A binder for this site on a putative bacterial sensory transduction regulator from Corynebacterium had to cope with mixed chemistry. Aromatic and aliphatic side chains, which favor burial, lay among acidic and basic ones, which are costly to strip of water without a partner. All structures and binding outcomes here were computed predictions, not measurements.

Target sequence: MSLPPVTNDRIEMALDSMGLHYERQSETVTQFSFDNATIVCATYPENALLHFFGMWHAVIGDDVLPDVTEFVASLNWNHFVPKHGVAISDDHRATVTADYYVFTNTGLSDDQLGMVVESSIRNIMLSFKDCEDRFPQLVHWTLVEEGA

Starting binder, a 94-residue minibinder: DIFGEFTRKDIERQLRLFELYFENQIEFAKNHLGGGAPEVVEKLEKIMDDAYDEILEELKKTEDPEELYRKVNSILGKAENKIHDIIREAFFGQ

Computed backbone of the complex, before any changes:
């Protein structure tokens, strides 16, 4: 092992450098939110894995679900990062998810970790922007501030 | 947008992210495929070389950083799919 292990402390230092506010949920789970999405950064030390999980804040009704499902499939076909899905929660609400996994068995330098954190978040947020451009009717988080 | 406008630095970061992924795939092949690993590594390196050739051609043709980024992401996505297919075939057999 030639590089430092990846930890949530180090991920949080990278988030601080980006000016992002986060909440530590556990020793291995860090969460932060934007108006349109929540992102979770989780480490799995026993598997040497770093996981970025994005959950879009839009709620997808049954009437548009087939169209959204087709659109996220097209995103997956055209993208290296992230991989997209549709998740249905216990309250029967569906939304778009985005996942990216990084193997960390050899560790990462601070420069590598910073690049991974920033790139993963930027790719996830770009994907959600693409969803918002395609389905503007699902965007509800800016309605309070829009004058009409 | 909290990240600002696209620059060539975004493309550089995307390439570095893919190289990290690629190095992990090479390591996986060397550690798990035994005597078949050199042939698989050669195929993976060819895929990487071809993807970089395509990206270099795109750099000559596309001036807008966001358009370039999206094209690069597509090239890398296709390369990832080819790499995954090669690893899956080698690991599970035919």
């Amino acid at each position: 092992m030639s590089l430092p292990p990846v930890t949530n402390d180090r991920i949080e230092m990278a988030l601080d450098s980006m000016g992002l506010h986060y909440e530590r949920q556990s020793e291995t789970v860090t969460q932060f939110s934007f108006d349109n999405a929540t992102i979770v950064c989780a480490t799995y030390p026993e598997n040497a894995l770093l996981h970025f999980f994005g959950m879009w804040h839009a709620v997808i009704g049954d009437d548009v679900l087939p169209d959204v499902t087709e659109f996220v499939a097209s995103l997956n076909w055209n993208h290296f990062v992230p991989k997209h899905g549709v998740a249905i929660s216990d309250d029967h609400r569906a939304t778009v998810t985005a996942d990216y996994y990084v193997f960390t068995n050899t560790g990462l330098s601070d420069d590598q970790l910073g690049m991974v954190v920033e790139s993963s978040i930027r790719n996830i947020m770009l994907s959600f922007k693409d969803c918002e451009d395609r389905f503007p009717q699902l965007v509800h988080w800016t309605l309070v501030e829009e004058g009409a | 947008d909290i990240f600002g406008e696209f620059t060539r630095k975004d493309i550089e970061r995307q390439l570095r992210l893919f190289e990290l992924y690629f190095e992990n795939q090479i390591e996986f092949a060397k550690n798990h495929l035994g005597g078949g690993a050199p042939e698989v590594v050669e195929k993976l390196e060819k895929i990487m070389d071809d993807a970089y050739d395509e990206i270099l051609e795109e750099l000559k043709k596309t001036e807008d950083p966001e358009e370039l980024y999206r094209k690069v992401n597509s090239i890398l996505g296709k390369a990832e799919n080819k790499i995954h297919d090669i690893i899956r075939e080698a690991f599970f057999g035919q």

The binder met the target through its N-terminal loop and its first and third helices. A script chose the mutations, and each design was built on and compared with the best so far, called the template.

The first design was D1S+Y21F. Binder D1, in the N-terminal loop, had only grazed target R122, while Y21 in helix 1 lay against target F80. With the starting binder as the baseline, the pair raised predicted affinity and became the template. S1 made a backbone hydrogen bond to target R122, binder I2 took over loop contacts from F3, and F21 stayed on target F80. Either the reseated loop or the loss of a hydroxyl beside a nonpolar ring could have helped.

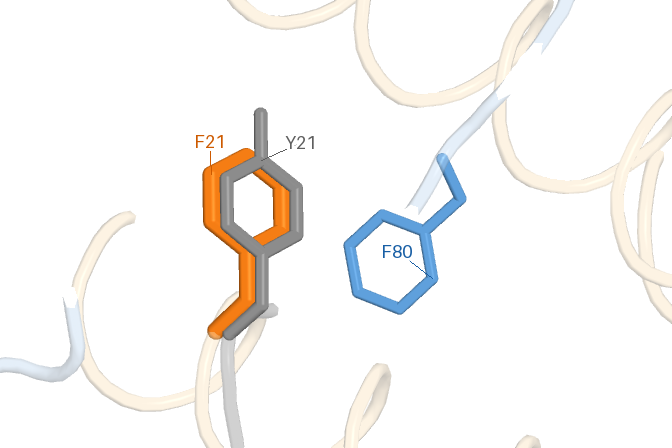
Y21F beside target F80, with the old side chain in gray, the new one in orange and target residues in blue. These views use one predicted model apiece and draw its polar contacts as dashes; the discussion ignores those that don't recur across predictions.

L20P+N24F changed two helix 1 residues, which had rested on target L108 and F103 respectively. For this variant, predicted affinity declined sharply. The model could not place it with confidence, so no new contacts could be read. Proline lacks the backbone NH that a helix needs and was the likelier cause, although N24F was not tested alone.

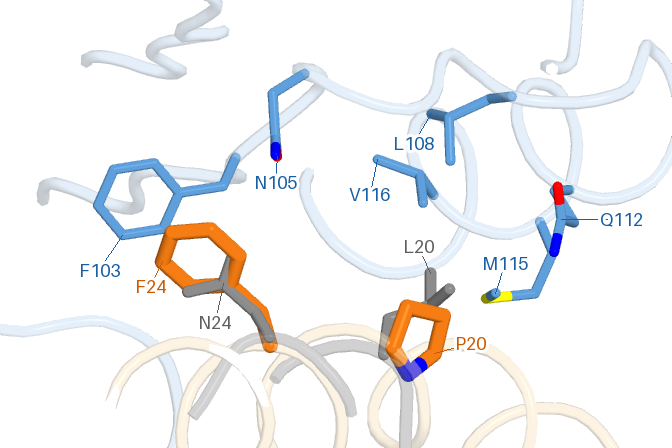
L20P+N24F laid onto the earlier design's pose, near target F103, L108 and M115.

In G4D+L20A, loop residue G4 had made a backbone hydrogen bond to target R122, and L20 had covered target L108. Introducing the pair lowered predicted binding. D4 found no lasting partner, A20 touched target F103 instead, and binder R13 lost its salt bridge to target E118. An acid placed near an arginine had not paired with it, and alanine was probably too short to replace leucine.

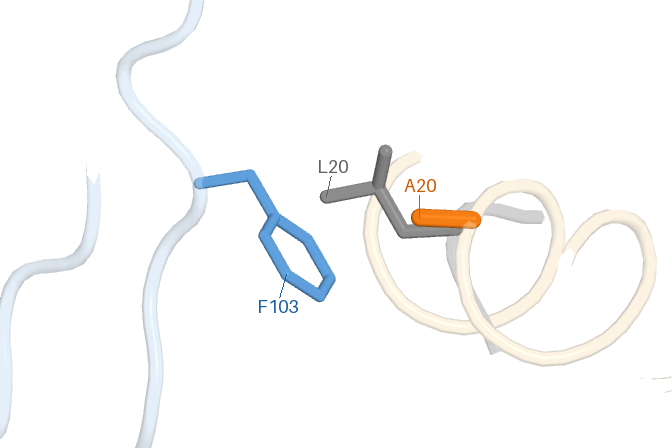
L20A near target F103, with the old binder laid onto the new pose.

L20M+L76P replaced the leucine on target L108 and a helix 3 leucine on target F80. In the presence of both, modelled binding appeared diminished. M20 lay against target V116, and P76 still reached target F80, but binder L17 lost that ring. The proline may have distorted helix 3, so the result did not rule out methionine at position 20.

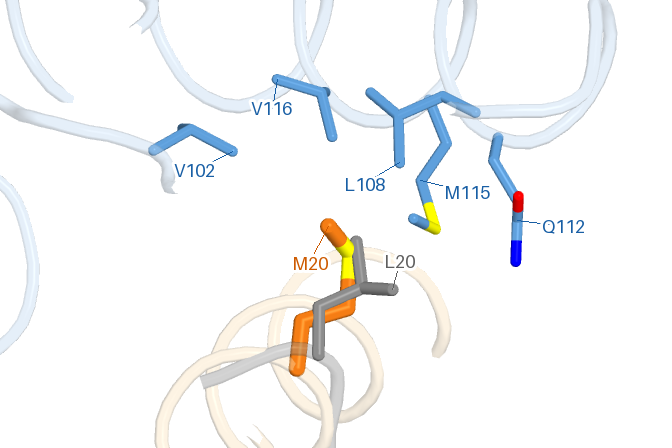
L20M among target L108, Q112, M115 and V116.

G4A+N24I+S74D+K78A spanned the interface. G4 had bonded through the backbone to target R122, N24 had touched target F103, and in helix 3, K78 had leaned on target N78 while S74 only brushed it. Against the template, the set lowered predicted affinity. All four replacements kept those partners, with D74 also grazing target H79, while binder R16 came off target M115. These small shifts did not explain the loss.

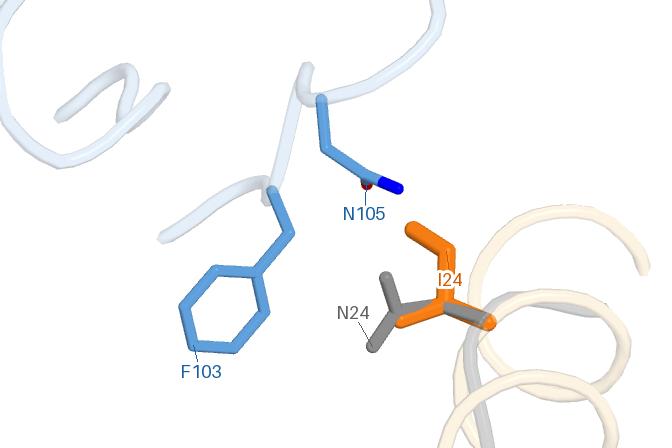
N24I near target F103 and N105.

N73Q lengthened a helix 3 amide by one methylene. N73 had hydrogen-bonded to target H79 and to the backbone of target F80 and V81. For this variant, computed affinity declined. Q73 kept the bonds to target H79 and V81 and reached target N123, but the backbone-to-backbone bond with target F80 disappeared. The longer side chain may have fitted this loop less well in this template, despite its extra partner.

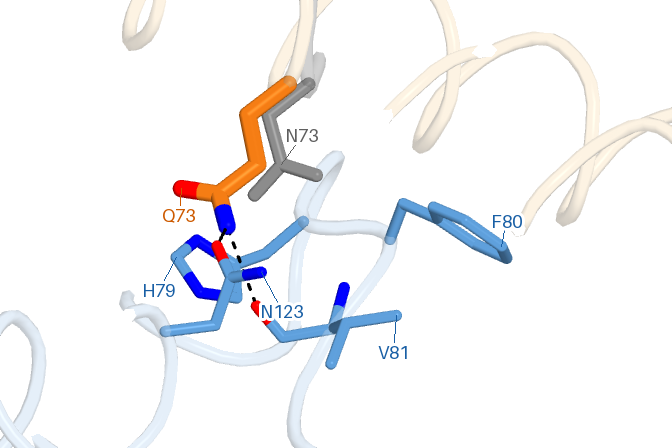
N73Q among target H79, F80, V81 and N123.

R13N fell in helix 1, where the arginine had lain on target M115 and formed a salt bridge with target E118, close to the like charge of target R122. Introducing it raised predicted binding, and this design became the template. N13 stayed on target M115, while binder E5, L17 and N73 gained contacts with target R122, S119 and F80 respectively. Shedding bulk and charge repulsion apparently outweighed the lost salt bridge.

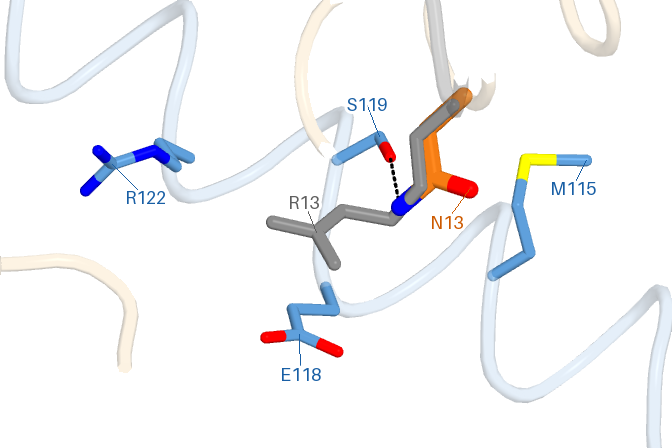
R13N near target M115, E118, S119 and R122.

I2P+F3N+F6P+Q14L mainly rewrote the loop. I2 had touched target F34, I121 and R122, F3 had touched target F34 and M125, and F6 had covered target R122 and L126. In helix 1, Q14 had hydrogen-bonded to target N123. With all four present, predicted binding appeared unaffected, and the template stayed. P2 lay on target F34 and M125 and kept its backbone bond to target R122, while N3 made only glancing contacts. P6 retained target L126, and L14 met target V81. The loop seemed tolerant, though gains and losses may have cancelled.

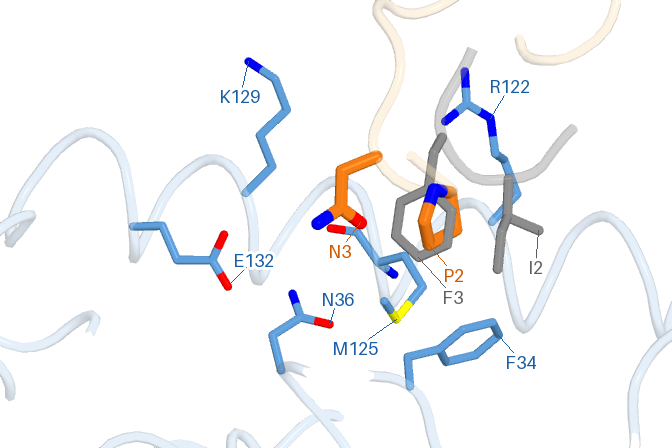
I2P+F3N near target F34, R122 and M125, with the old binder laid onto the new pose.

E5P+N73Q altered loop residue E5, which had a backbone bond to target R122, and N73, which held the target's H79 to V81 stretch. Relative to the template, the pair lowered predicted affinity. P5 merely skimmed target R122, and Q73 kept only target H79. Binder L20 and L76 also lost target L108 and F80. This echoed N73Q alone, though the proline may have contributed.

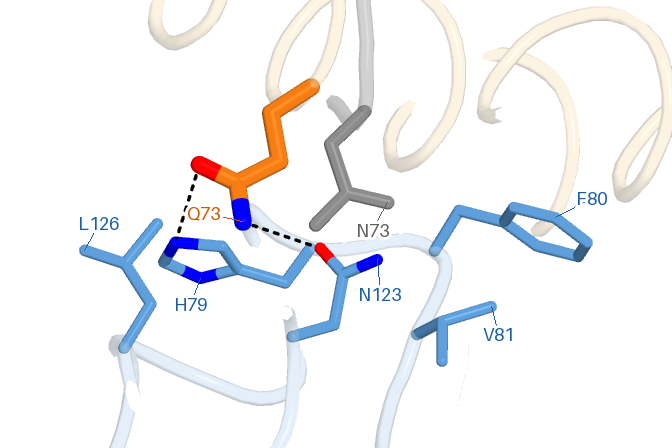
N73Q near target H79, F80, V81 and N123.

N13T+N73W replaced the asparagine on target M115 and the one bonded to target H79, F80 and V81. For this variant, modelled affinity declined steeply. T13 kept target M115 and added a backbone bond to target S119. W73 spread over target H79, F80, N123, L126 and S127 but lost the hydrogen bond to H79, and binder I2 and G4 lost their bonds to target R122. The indole may have been too bulky, and threonine suits helices poorly. Broader contact had not meant better predicted binding.

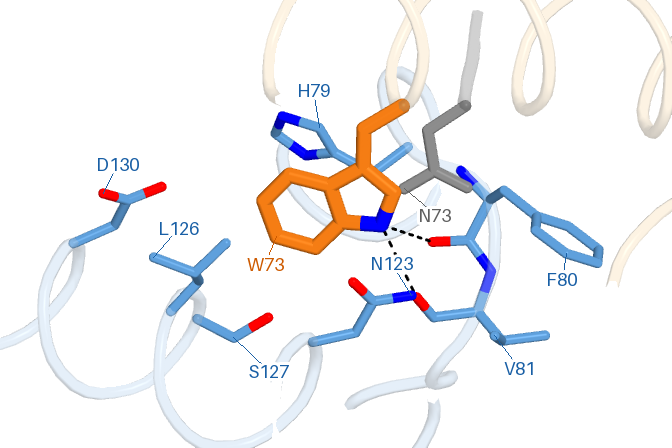
N73W among target H79, F80, N123, L126 and S127.

In I2M+N73K, I2 had sat among target F34, I121 and R122, and N73 had bonded to the target's H79 to V81 stretch. Introducing the pair lowered computed binding. M2 moved to target M18. K73 bonded to target N123 and the backbone of F80 and V81, but gave up target H79. The displaced loop, or a lysine charge without an acidic partner, could have been responsible.

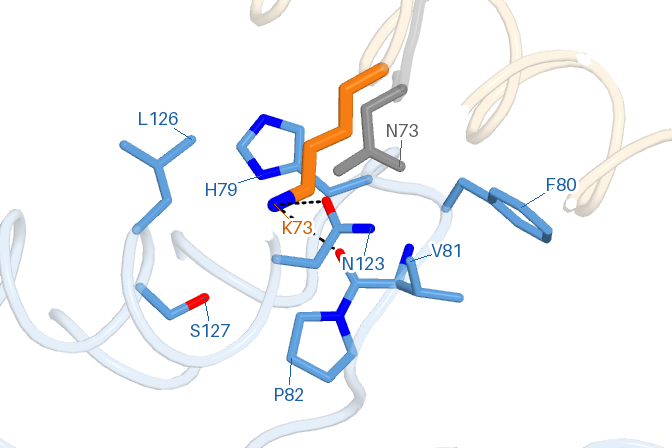
N73K near target H79, F80, V81 and N123.

I47V shortened a helix 2 residue that had no persistent contact with the target. In its presence, predicted binding appeared unchanged, and the mutation was not kept. V47 also stayed clear of the target, and the binder presumably tolerated losing one methyl group there.

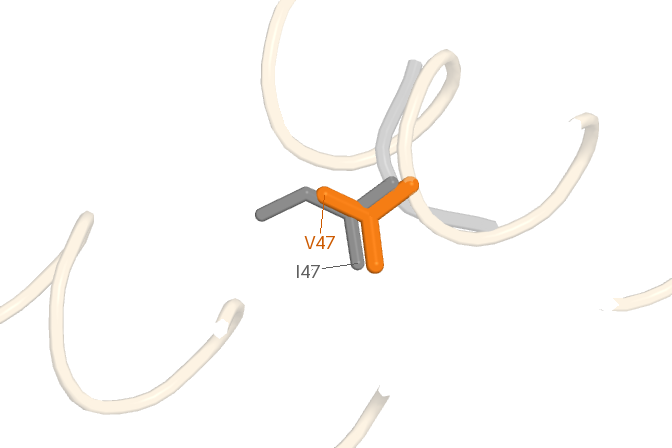
I47V, with no target residue close enough to be drawn.

F6P+K9R+E19Q+N73Q combined loop and helix mutations. F6 had covered target R122 and L126, K9 and E19 in helix 1 had no regular partners, and N73 had held target H79, F80 and V81. With the template as the baseline, the set raised predicted affinity, and all four were carried forward. R9 formed a salt bridge with target E118, P6 rested on target L126, and Q19 remained free. Q73 hydrogen-bonded to target H79, N123 and the backbone of both F80 and V81, while binder E5 paired with target K129. R9 plausibly restored the pairing given up with R13, but no mutation was isolated. Given its earlier results, Q73 either depended on its context or was carried by the others.

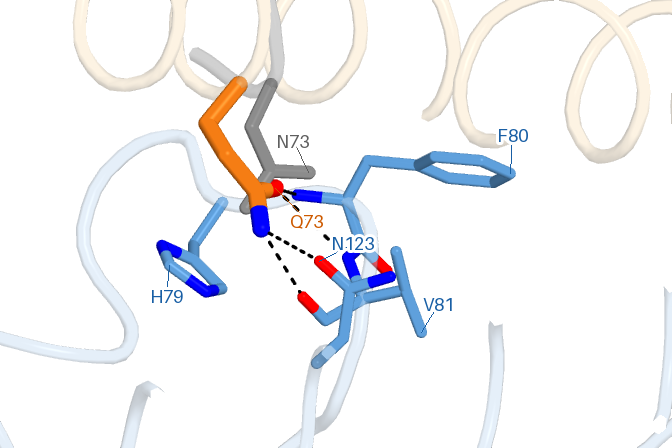
N73Q beside target H79, F80, V81 and N123.

G93A added a methyl group in the C-terminal loop, where the glycine had no stable target contact. For this variant, predicted affinity held steady, and the template was retained. A93 made no lasting contact either, consistent with a tail outside the interface.

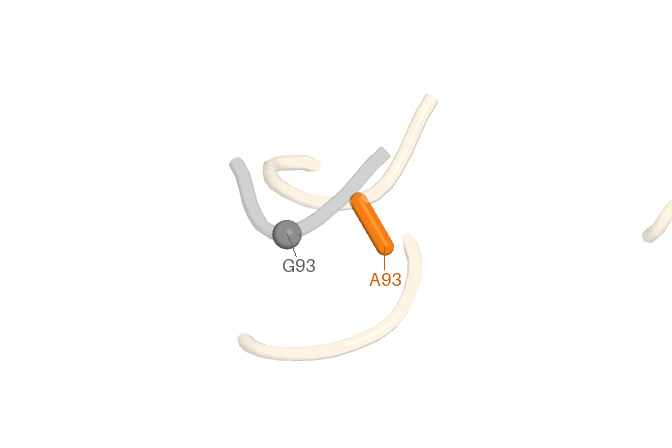
G93A, with no target residue near enough to be shown.

F3Y+N13F+N24F+E80F placed aromatic rings at four positions. F3 had touched target F34 and M125, N13 target M115 and S119, and N24 target F103. Binder E80, in helix 3, had lain on target F80 and formed a salt bridge with target K83. Introducing the set greatly lowered predicted binding. Y3 lost target M125, F24 stayed on target F103, and the binder's new F80 kept the ring contact without the salt bridge. F13 extended to target E118, against which binder R9 no longer packed. Crowding there and an unpaired target K83 were both plausible costs.

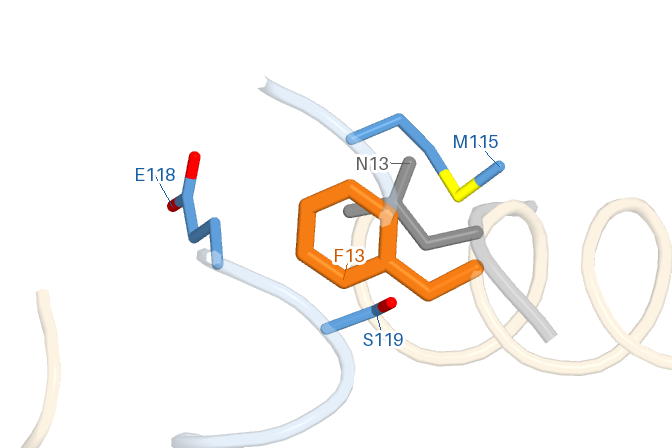
N13F near target M115, E118 and S119.

In E5P+S74A, E5 had made a backbone bond to target R122 and a salt bridge with target K129, while S74 had scarcely reached target N78. In the presence of the pair, modelled binding appeared unaffected, and neither was adopted. P5 kept the backbone bond, and A74 remained marginal. The lost salt bridge, probably exposed to solvent, seemed to matter little.

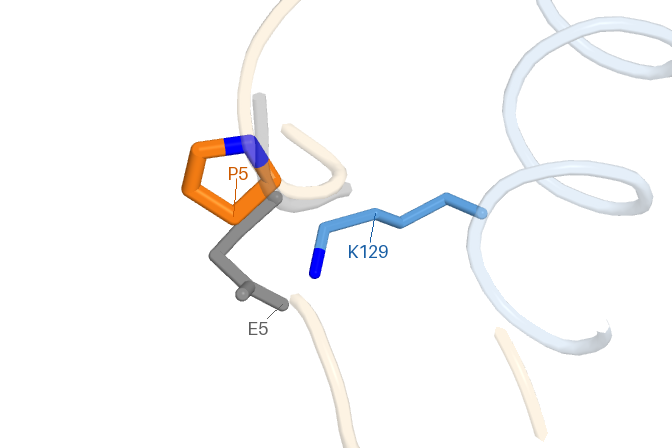
E5P near target K129.

D53A+E66D changed acids in helices 2 and 3, neither in steady contact with the target. The pair kept predicted affinity at the template's level and was not adopted. Neither replacement engaged the target, and small contact shifts around target F80 and V81 had no evident net effect.

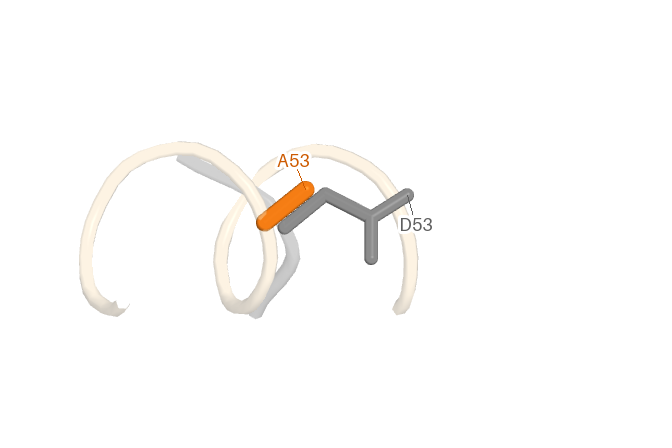
D53A, with no target residue within drawing range.

The best design overall carried D1S+F6P+K9R+R13N+E19Q+Y21F+N73Q. It had a confidently modelled interface and was predicted to bind far better than the starting binder.

Final sequence: SIFGEPTRRDIENQLRLFQLFFENQIEFAKNHLGGGAPEVVEKLEKIMDDAYDEILEELKKTEDPEELYRKVQSILGKAENKIHDIIREAFFGQ

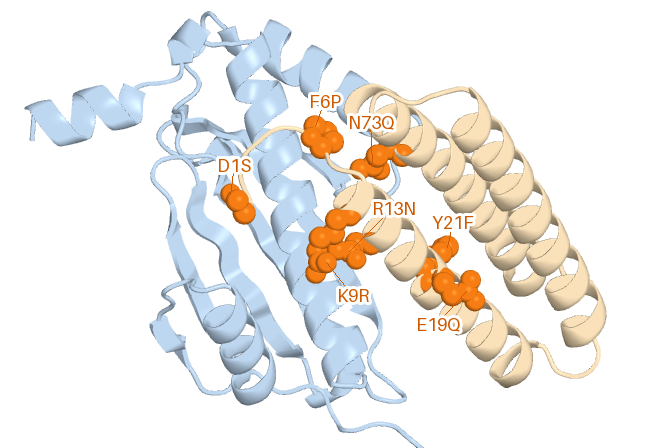
The final complex, with the target in pale blue, the binder in pale orange and side chains that differ from the start as orange spheres.

The predictions favored a nonpolar center, with binder L17 among target F80, V81, Y100, M115 and V116, binder F18, F21 and L76 on target F80, and binder L20 on target L108. Of these, L17 and F18 were never varied, so their role rested on contacts alone. Around that center, they favored a small neutral residue at binder position 13, the only single mutation to improve predicted binding, and an amide at position 73 to bond with the target's H79 to V81 stretch. Whether asparagine or glutamine served better there appeared to depend on context.

At the rim, the favored design paired binder R9, D10, R16, R70 and E80 with target E118, R122, D111, D130 and K83 respectively. Its N-terminal loop bonded to target R122 through the backbone and accepted some prolines. The predictions weighed against proline at helical positions 20 and 76, replacing G4, large aromatics at 13, 24 or 73, and lysine at 73, although each was seen only alongside other mutations.